# Mutating a nanobody against a BMC domain-containing protein

Target, a BMC domain-containing protein from a Myxococcales bacterium: MAEDAPALAALEIGSIARGVSVVDALVKRAEVRLLRSDPVSPGKLLLVFVGGEAEVFESLAAAEEVAGTELLDRLLLPFVHREVVAALDGVDRPPVNDALGILEMKTATATILAADAALKMAEVHLVALHLARGIGGKGYIVFTGTHDSVEASLEAGDAAVAPELRAGYELIARPHPDLDWALGRL

Starting nanobody, numbered sequentially rather than by an antibody scheme: QVQLVESGGGLVQAGGSLRLSCTASGRSPSFVLSAWFRQAPGKERDRVSAITWSRGTTWYHDSVKGRFTISRDNAKNTVYLQMNSLKPEDTAVYYCAAAVTDDGVIITWNDYWGQGTQVTVSS

A model of the two together, with the target as the first chain:
Amino acid sequence: MAEDAPALAALEIGSIARGVSVVDALVKRAEVRLLRSDPVSPGKLLLVFVGGEAEVFESLAAAEEVAGTELLDRLLLPFVHREVVAALDGVDRPPVNDALGILEMKTATATILAADAALKMAEVHLVALHLARGIGGKGYIVFTGTHDSVEASLEAGDAAVAPELRAGYELIARPHPDLDWALGRL
Amino acid sequence: QVQLVESGGGLVQAGGSLRLSCTASGRSPSFVLSAWFRQAPGKERDRVSAITWSRGTTWYHDSVKGRFTISRDNAKNTVYLQMNSLKPEDTAVYYCAAAVTDDGVIITWNDYWGQGTQVTVSS
């Protein structure tokens, strides 16, 4: 069978103080690994964690209960693509090849969902995954592959997210070599 | 629970055609994305083709482009792979996978491989 994929959950909490209580609850409930615990604009806490499916489900339930009315958004991916987790762990980006796709969403949770869908649609590789920091609570992904693969993955990622959370996408065919310097700063 | 069941495999001569089907059983999910994969003996599992359910966007691996066609039937919760101009190197076990949503949980193919259907192309 294929490699086991981890489960991933993400939450956006409207209060930093409540968000700290949410973190405490989720790490006490089950064995999970935090990937993000970031205050982001506009004054919310972004939480992302991974683990086994049962553990992530239990910790997410505890997190939702403690968050209460401060819960702004949540995401559960029982079988997240490995490259999403690798990007959040800071693994080096792959070399850019035939084409680039840039996909932007209005929230961090929508960005993670779009990334997962894009990676699962076609043979593409994640170059960057940026969640909310310094960009008004939005997120974006950059991925590379053949032109047809990038085109299909952009469509799949965009389609996976509710229309009101989409922020657009671009495809760059045969990117100029000097673009690599700019991508390294993402 | 959702179970994916492949069918339509078999033995065929080079140049021939087969149509694979993949049907979901169990609860009625909302499909997001479906794909076909294949694995030949001693080789890694390869992505063959994918389709989005909402927009019908398709993707094909270069090795099958122009010969294989993926499609879906929303009424039957079934995805198809029409395989034409088959070659001996297409010999593999073919697996379907899907991303579905049920109460906001997305279930994807990394854990939902069907039993597979054998395709054997003789020269």
């Amino acid at each position: 069978m294929a490699e086991d994929a981890p489960a991933l959950a993400a939450l956006e909490i409207g209060s930093i103080a409540r968000g700290v209580s949410v973190v405490d609850a989720l790490v006490k409930r089950a064995e999970v690994r935090l990937l993000r615990s970031d205050p982001v604009s506009p004054g919310k806490l972004l939480l992302v964690f991974v683990g086994g499916e049962a553990e992530v489900f239990e910790s997410l339930a505890a997190a939702e209960e403690v968050a209460g009315t401060e819960l702004l958004d949540r995401l559960l991916l029982p079988f997240v693509h490995r490259e999403v987790v690798a990007a959040l762990d800071g693994v080096d980006r792959p070399p850019v090849n035939d084409a680039l796709g840039i996909l932007e969403m209005k929230t961090a949770t929508a960005t993670i969902l779009a990334a997962d869908a894009a990676l699962k649609m076609a043979e593409v590789h994640l170059v960057a995954l940026h969640l909310a920091r310094g960009i008004g609570g939005k997120g974006y992904i950059v991925f590379t592959g053949t032109h047809d693969s990038v085109e299909a993955s952009l469509e799949a990622g965009d389609a996976a997210v509710a229309p009101e959370l989409r922020a657009g996408y671009e495809l760059i065919a045969r990117p100029h070599p000097d673009l690599d310097w700019a991508l390294g700063r993402l | 629970q959702v179970q994916l069941v492949e069918s339509g495999g078999g033995l065929v001569q080079a140049g021939g055609s087969l149509r694979l089907s993949c049907t979901a059983s169990g609860r009625s999910p909302s499909f997001v994305l479906s794909a076909w994969f294949r694995q030949a003996p001693g080789k890694e599992r390869d992505r063959v083709s994918a389709i989005t359910w909402s927009r019908g966007t398709t993707w094909y691996h270069d090795s099958v482009k122009g010969r294989f066609t993926i499609s879906r039937d929303n009424a039957k919760n079934t995805v198809y792979l029409q395989m034409n101009s088959l070659k001996p190197e297409d010999t593999a076990v073919y697996y379907c996978a899907a991303a579905v949503t049920d109460d906001g949980v997305i279930i994807t193919w990394n854990d939902y491989w069907g039993q597979g259907t054998q395709v054997t192309v003789s020269s």

All structures and outcomes here are computed predictions, and none has been measured in an experiment.

1. With W59S, T108L and Y112F, the predicted interface is likely far worse than that of the starting design, which remains the current lead. Binder W59, in CDR2, lies against target A122, E123, S149 and A152 and hydrogen bonds to S149, whereas the two CDR3 residues make no lasting contact. The variant has no reliable pose. I suspect serine cannot cover the surface that the indole does.

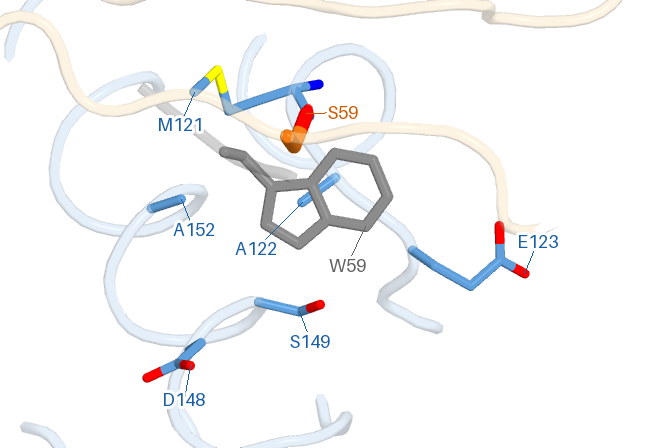
W59S near target A122, E123, S149 and A152, with the old side chain gray, the new one orange and target residues blue. The close-ups each come from a single predicted structure, whose polar contacts are dashed; the description keeps to bonds found in a majority of the models.

2. The L33E and A50L variant is predicted to bind much less strongly, and is dropped. Binder L33 in CDR1 and A50 in CDR2 both touch target M121, with L33 also reaching K120. No convincing complex emerges after the change. A carboxylate beside methionine could be costly to bury, and leucine may not fit where alanine sits.

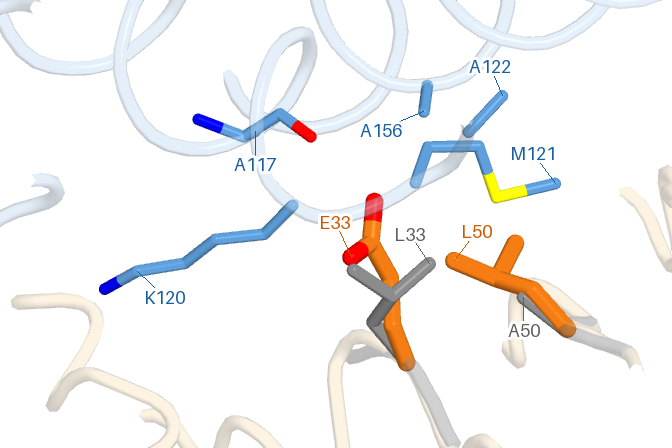
L33E and A50L overlaid on the earlier pose, near target K120 and M121.

3. After T101N, G104L and I107G, all in CDR3, the binder is predicted to gain affinity, and this becomes the current lead. None of the three original residues holds a steady contact, nor do N101 and L104. G107, however, makes a main-chain hydrogen bond to the backbone of target L76, while the binder's T108 and I106 backbone gain bonds to target R74. The loop appears to settle along a target strand, though no single mutation can be credited.

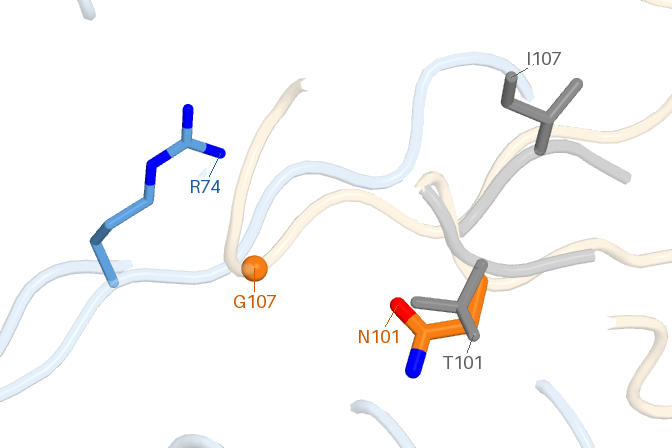
I107G and T101N with target R74, the old binder overlaid on the new pose.

4. Taken together, T108S, W109S and D111E may well leave predicted binding as tight as in the current lead, which stays. Binder S108 hydrogen bonds to the target's L76 backbone instead of R74, and E111 preserves the salt bridge to target K120. S109 gives up tryptophan's packing against target L77 and L113 but keeps its backbone bond to L76, suggesting that the main chain matters more here than the ring.

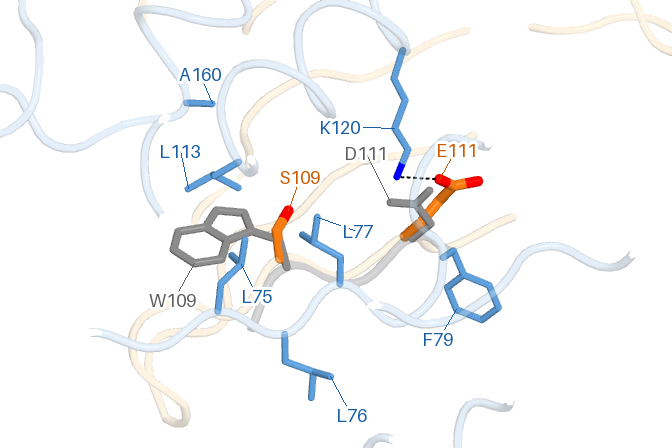
W109S and D111E near target L76, L77, F79, L113 and K120.

5. Checked in silico, T57I, G107K and W109K look like a large downgrade, and are discarded. In the current lead, binder T57 in CDR2 hydrogen bonds to target E155, while G107 and W109 pair with the target's L76 backbone. Isoleucine lacks the hydroxyl, and two lysines near target R74 might disturb that pairing, but there is no dependable pose to inspect.

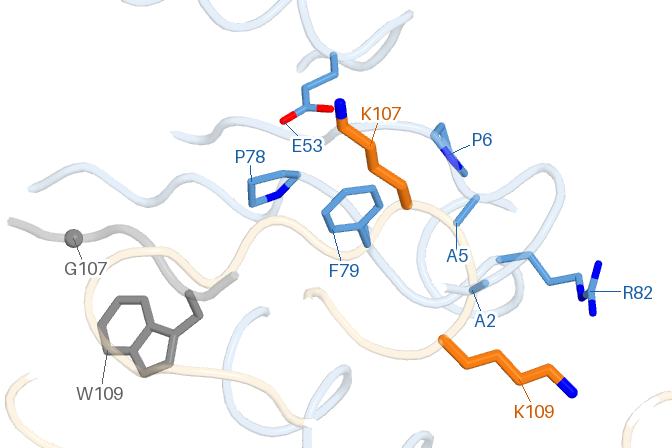
W109K and G107K overlaid on the earlier pose, with target P78, F79 and R82.

6. What T57V, W59Y and D111F do to predicted binding is reduce it sharply, so the current lead stands. Binder V57 loses the hydrogen bond to target E155 and contact with M121. Y59 loses the bond to target S149 and contact with A152. F111 still touches target K120, but without a salt bridge or contact with F79. Three polar interactions go at once, and their costs cannot be separated.

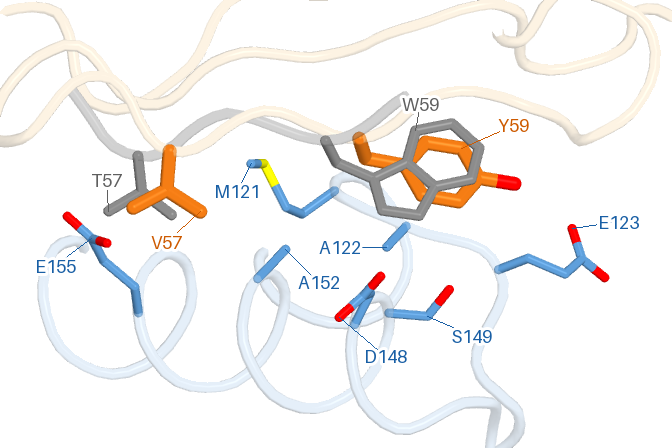
W59Y and T57V near target E123, S149, A152 and E155.

7. With L33W, W59I and T108L, the modelled interface is likely far worse than that of the current lead, which is kept. The variant cannot be placed with confidence. Isoleucine removes the binder ring that bonds to target S149, leucine removes the hydroxyl available to target R74, and tryptophan adds bulk beside target A117. Any of these could contribute.

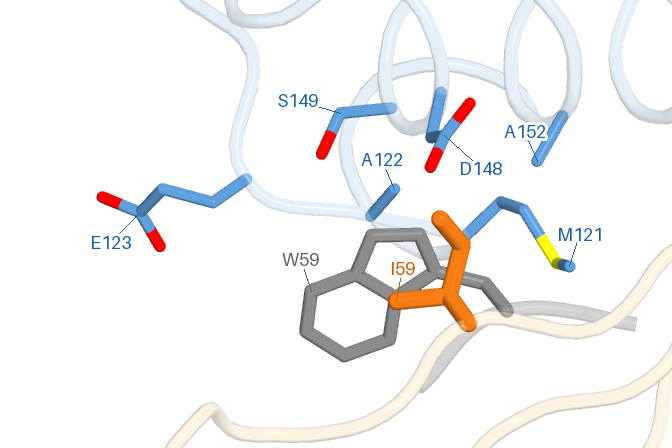
W59I near target A122, E123, S149 and A152.

8. The A50S and I51F variant is predicted to bind more strongly, and becomes the current lead. Binder S50 retains alanine's contact with target M121 and adds a hydrogen bond to its backbone, while position 51 only grazes M121 before and after. Binder L33 also shifts from target A117 to K120 and M121, and W109 reaches target A160. The small hydroxyl is the simplest explanation, although F51 may help indirectly.

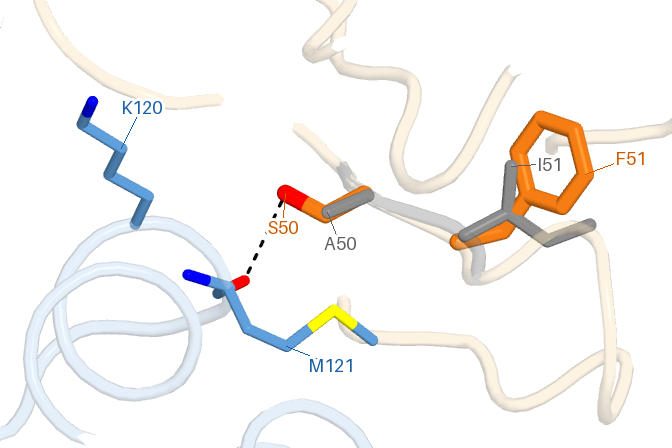
A50S and I51F beside target K120 and M121.

9. After L33F, I106T and G107S, the binder is expected to lose a great deal of affinity, and the design is set aside. Binder F33 adds contact with target A117, and T106 still bonds to target R74. S107, however, merely brushes the strand and loses the backbone bond to target L76. That loosening may outweigh the extra packing, or the larger ring may itself be unwelcome.

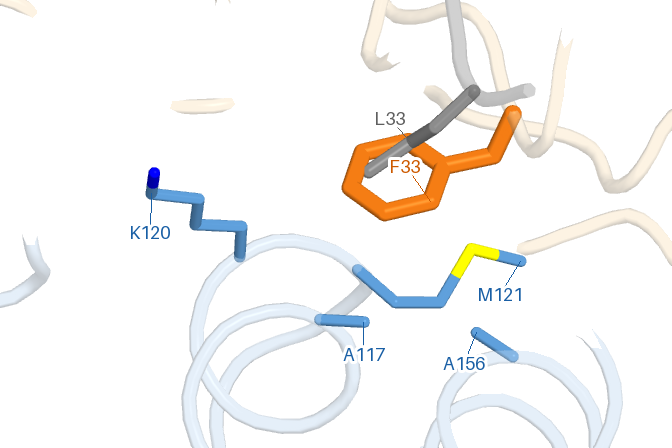
L33F near target A117, K120, M121 and A156.

10. Taken together, S50Y, T108Q and N110W may well make predicted binding far weaker, and are not kept. All three enlarge binder residues already touching the target: S50 at M121, T108 at R74, L76 and P78, and N110 at P78. Crowding is plausible, especially at position 50, but no trustworthy pose confirms it.

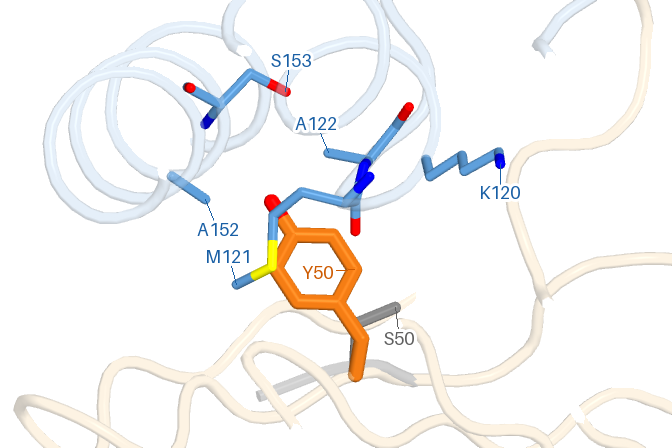
S50Y overlaid on the earlier pose, near target M121, A122 and A152.

11. Checked in silico, S50I, T57E and W109I look like a severe downgrade, leaving the current lead in place. The complex is too uncertain to read new contacts from. Binder I50 cannot make serine's bond to target M121, E57 would put an acid beside target E155, and I109 replaces a ring that spans target L77, L113, A117 and A160.

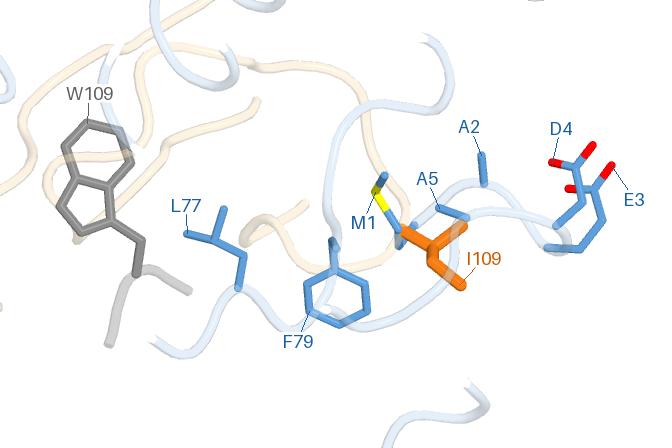
W109I overlaid on the earlier pose, with target L77, F79 and the N-terminal residues.

12. What I106M and N110W do to modelled binding is reduce it, so neither is carried forward. Binder M106 loses the backbone hydrogen bond to target R74, and W110 no longer rests on target P78. Binder G107 also lets go of target L76, and L33 of target K120 and M121. The new side chains seem to disturb the fit well beyond their own positions.

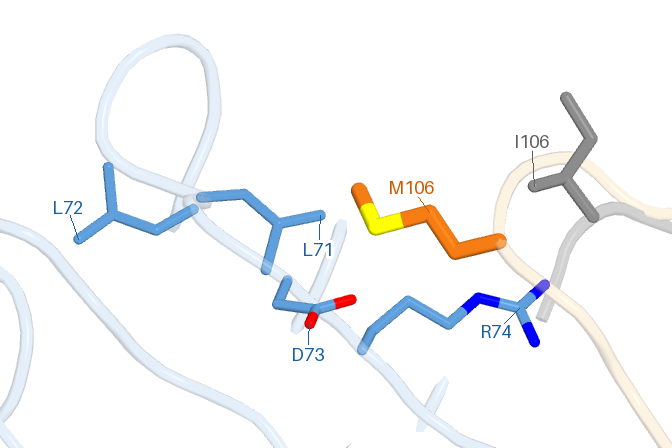
I106M near target L72, D73 and R74.

13. With S50D, S54K and T108S, the predicted interface is likely far worse, and the current lead holds. No reliable pose results. Binder S54 only skims target A159 beforehand, and T108S is tolerated in design 4. My suspicion falls on D50, which would press a charge against target M121 while removing a hydrogen bond donor.

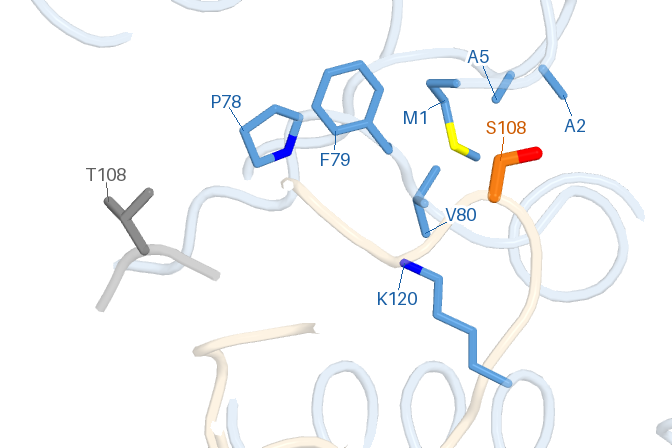
T108S overlaid on the earlier pose, with target P78, F79 and K120.

14. The S50Q, R55I and T58I variant is expected to bind far less strongly, and is dropped. Binder R55 gives up the charge that pairs with target D158, while T58 has little contact to lose. Without a credible complex the cause stays open, but a larger residue at binder position 50, facing target M121, again accompanies a poor result.

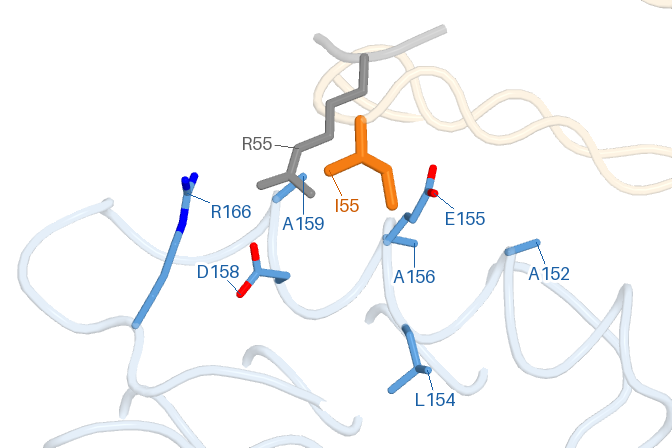
R55I overlaid on the earlier pose, near target E155, D158, A159 and R166.

15. After L33A, G107P and D111G, the binder is predicted to lose much of its affinity, so the current lead stays. The variant's placement is uncertain, but the chemistry is suggestive. Proline has no amide hydrogen and restricts the backbone where G107 pairs with target L76. A33 offers less surface to target K120 and M121, and G111 has no side chain for target F79 or K120.

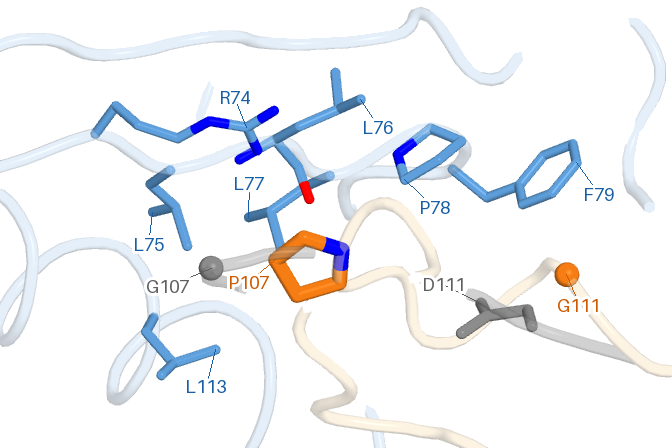
G107P and D111G overlaid on the earlier pose, near target R74, L76 and F79.

16. Taken together, R55K, A99L and D111F may well tighten predicted binding, and this design becomes the current lead. Binder L99, in CDR3, reaches target A117, where alanine has no steady contact. K55 lies against target E155, giving up the D158 salt bridge but escaping the like charge of R166. F111 contacts target F79 and K120 without a salt bridge, and binder R47 gains a bond to target H81. Nonpolar packing may repay the lost charge pairs, though D111F also appears in the much poorer design 6.

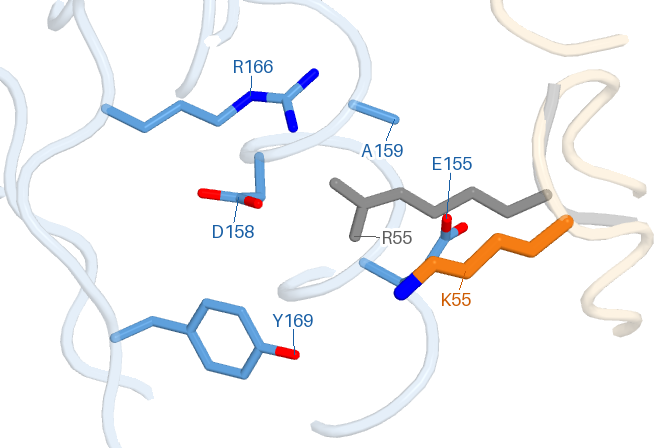
R55K near target E155, D158 and R166.

17. Checked in silico, L99M, W109G and F111E look like a major downgrade, and are discarded. Binder M99 still touches target A117, and E111 restores the salt bridge to target K120 but sits near the acidic D116. G109 loses the backbone bond to target L76 and most contact with L75 and L113, while binder I106 and G107 lose their bonds to target R74. Since serine at 109 keeps the pairing in design 4, glycine's flexibility may be the trouble.

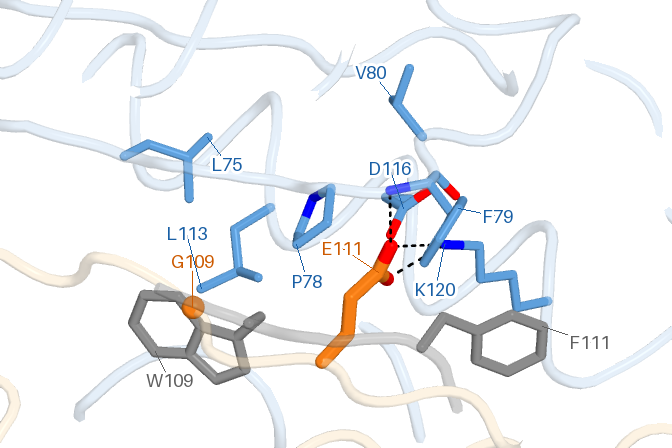
W109G and F111E near target L75, F79, L113, D116 and K120.

18. What S54N and G107D do to predicted binding is essentially nothing, and the current lead is retained. Binder N54 bonds to target E155 just as serine does. D107 keeps the main-chain bonds to target R74 and L76 and adds packing against R74, so glycine is not essential here. Lost bonds from binder R47 to target H81 and from binder T108 to target R74 may offset any gain.

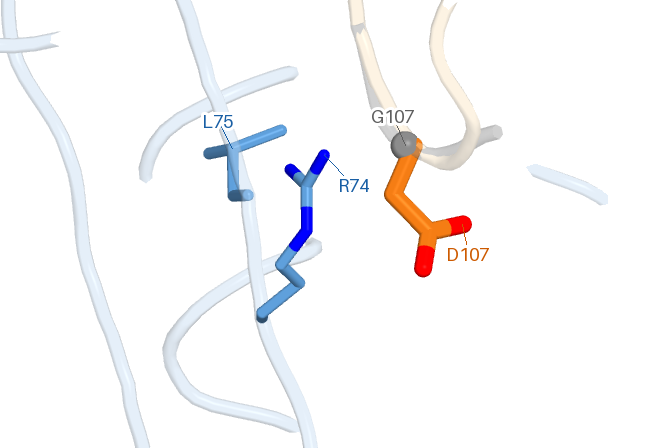
G107D beside target R74 and L75.

The best overall is design 16, which carries A50S, I51F, R55K, A99L, T101N, G104L, I107G and D111F. Its interface is modelled with confidence, and it is predicted to bind far better than the starting nanobody.

Its sequence: QVQLVESGGGLVQAGGSLRLSCTASGRSPSFVLSAWFRQAPGKERDRVSSFTWSKGTTWYHDSVKGRFTISRDNAKNTVYLQMNSLKPEDTAVYYCAALVNDDLVIGTWNFYWGQGTQVTVSS

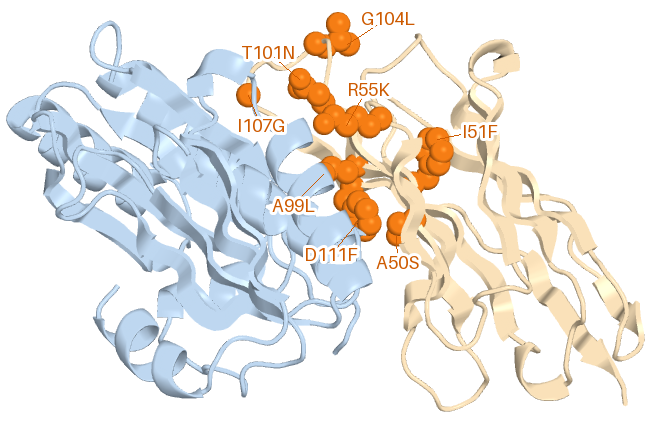
The whole final complex, with the target pale blue, the binder pale orange and side chains that differ from the start as orange spheres.

Against this target, the predictions favor a CDR3 whose residues 106 to 109 hydrogen bond along the target strand at R74 and L76, largely through their main chain. Glycine or aspartate at 107 and tryptophan or serine at 109 preserve that pairing. Around target A117, K120 and M121, they favor leucines at binder positions 33 and 99 and a small residue at 50, with serine able to bond to the M121 backbone. Binder W59 covers target A122, E123, S149 and A152, small polar residues at 52 and 54 bond to target E155, and position 111 meets target F79 and K120 with either phenylalanine or an acid. The framework contributes too, through R47 at target H81, L119 and A122, and K65 at target D148.

The predictions disfavor anything larger than serine at binder position 50, replacing L33 or W59, losing the T57 hydroxyl, and changes likely to loosen the strand pairing, such as proline at 107 or glycine at 109. Each of these comes from designs with several mutations, so the recurring patterns deserve more weight than any single substitution.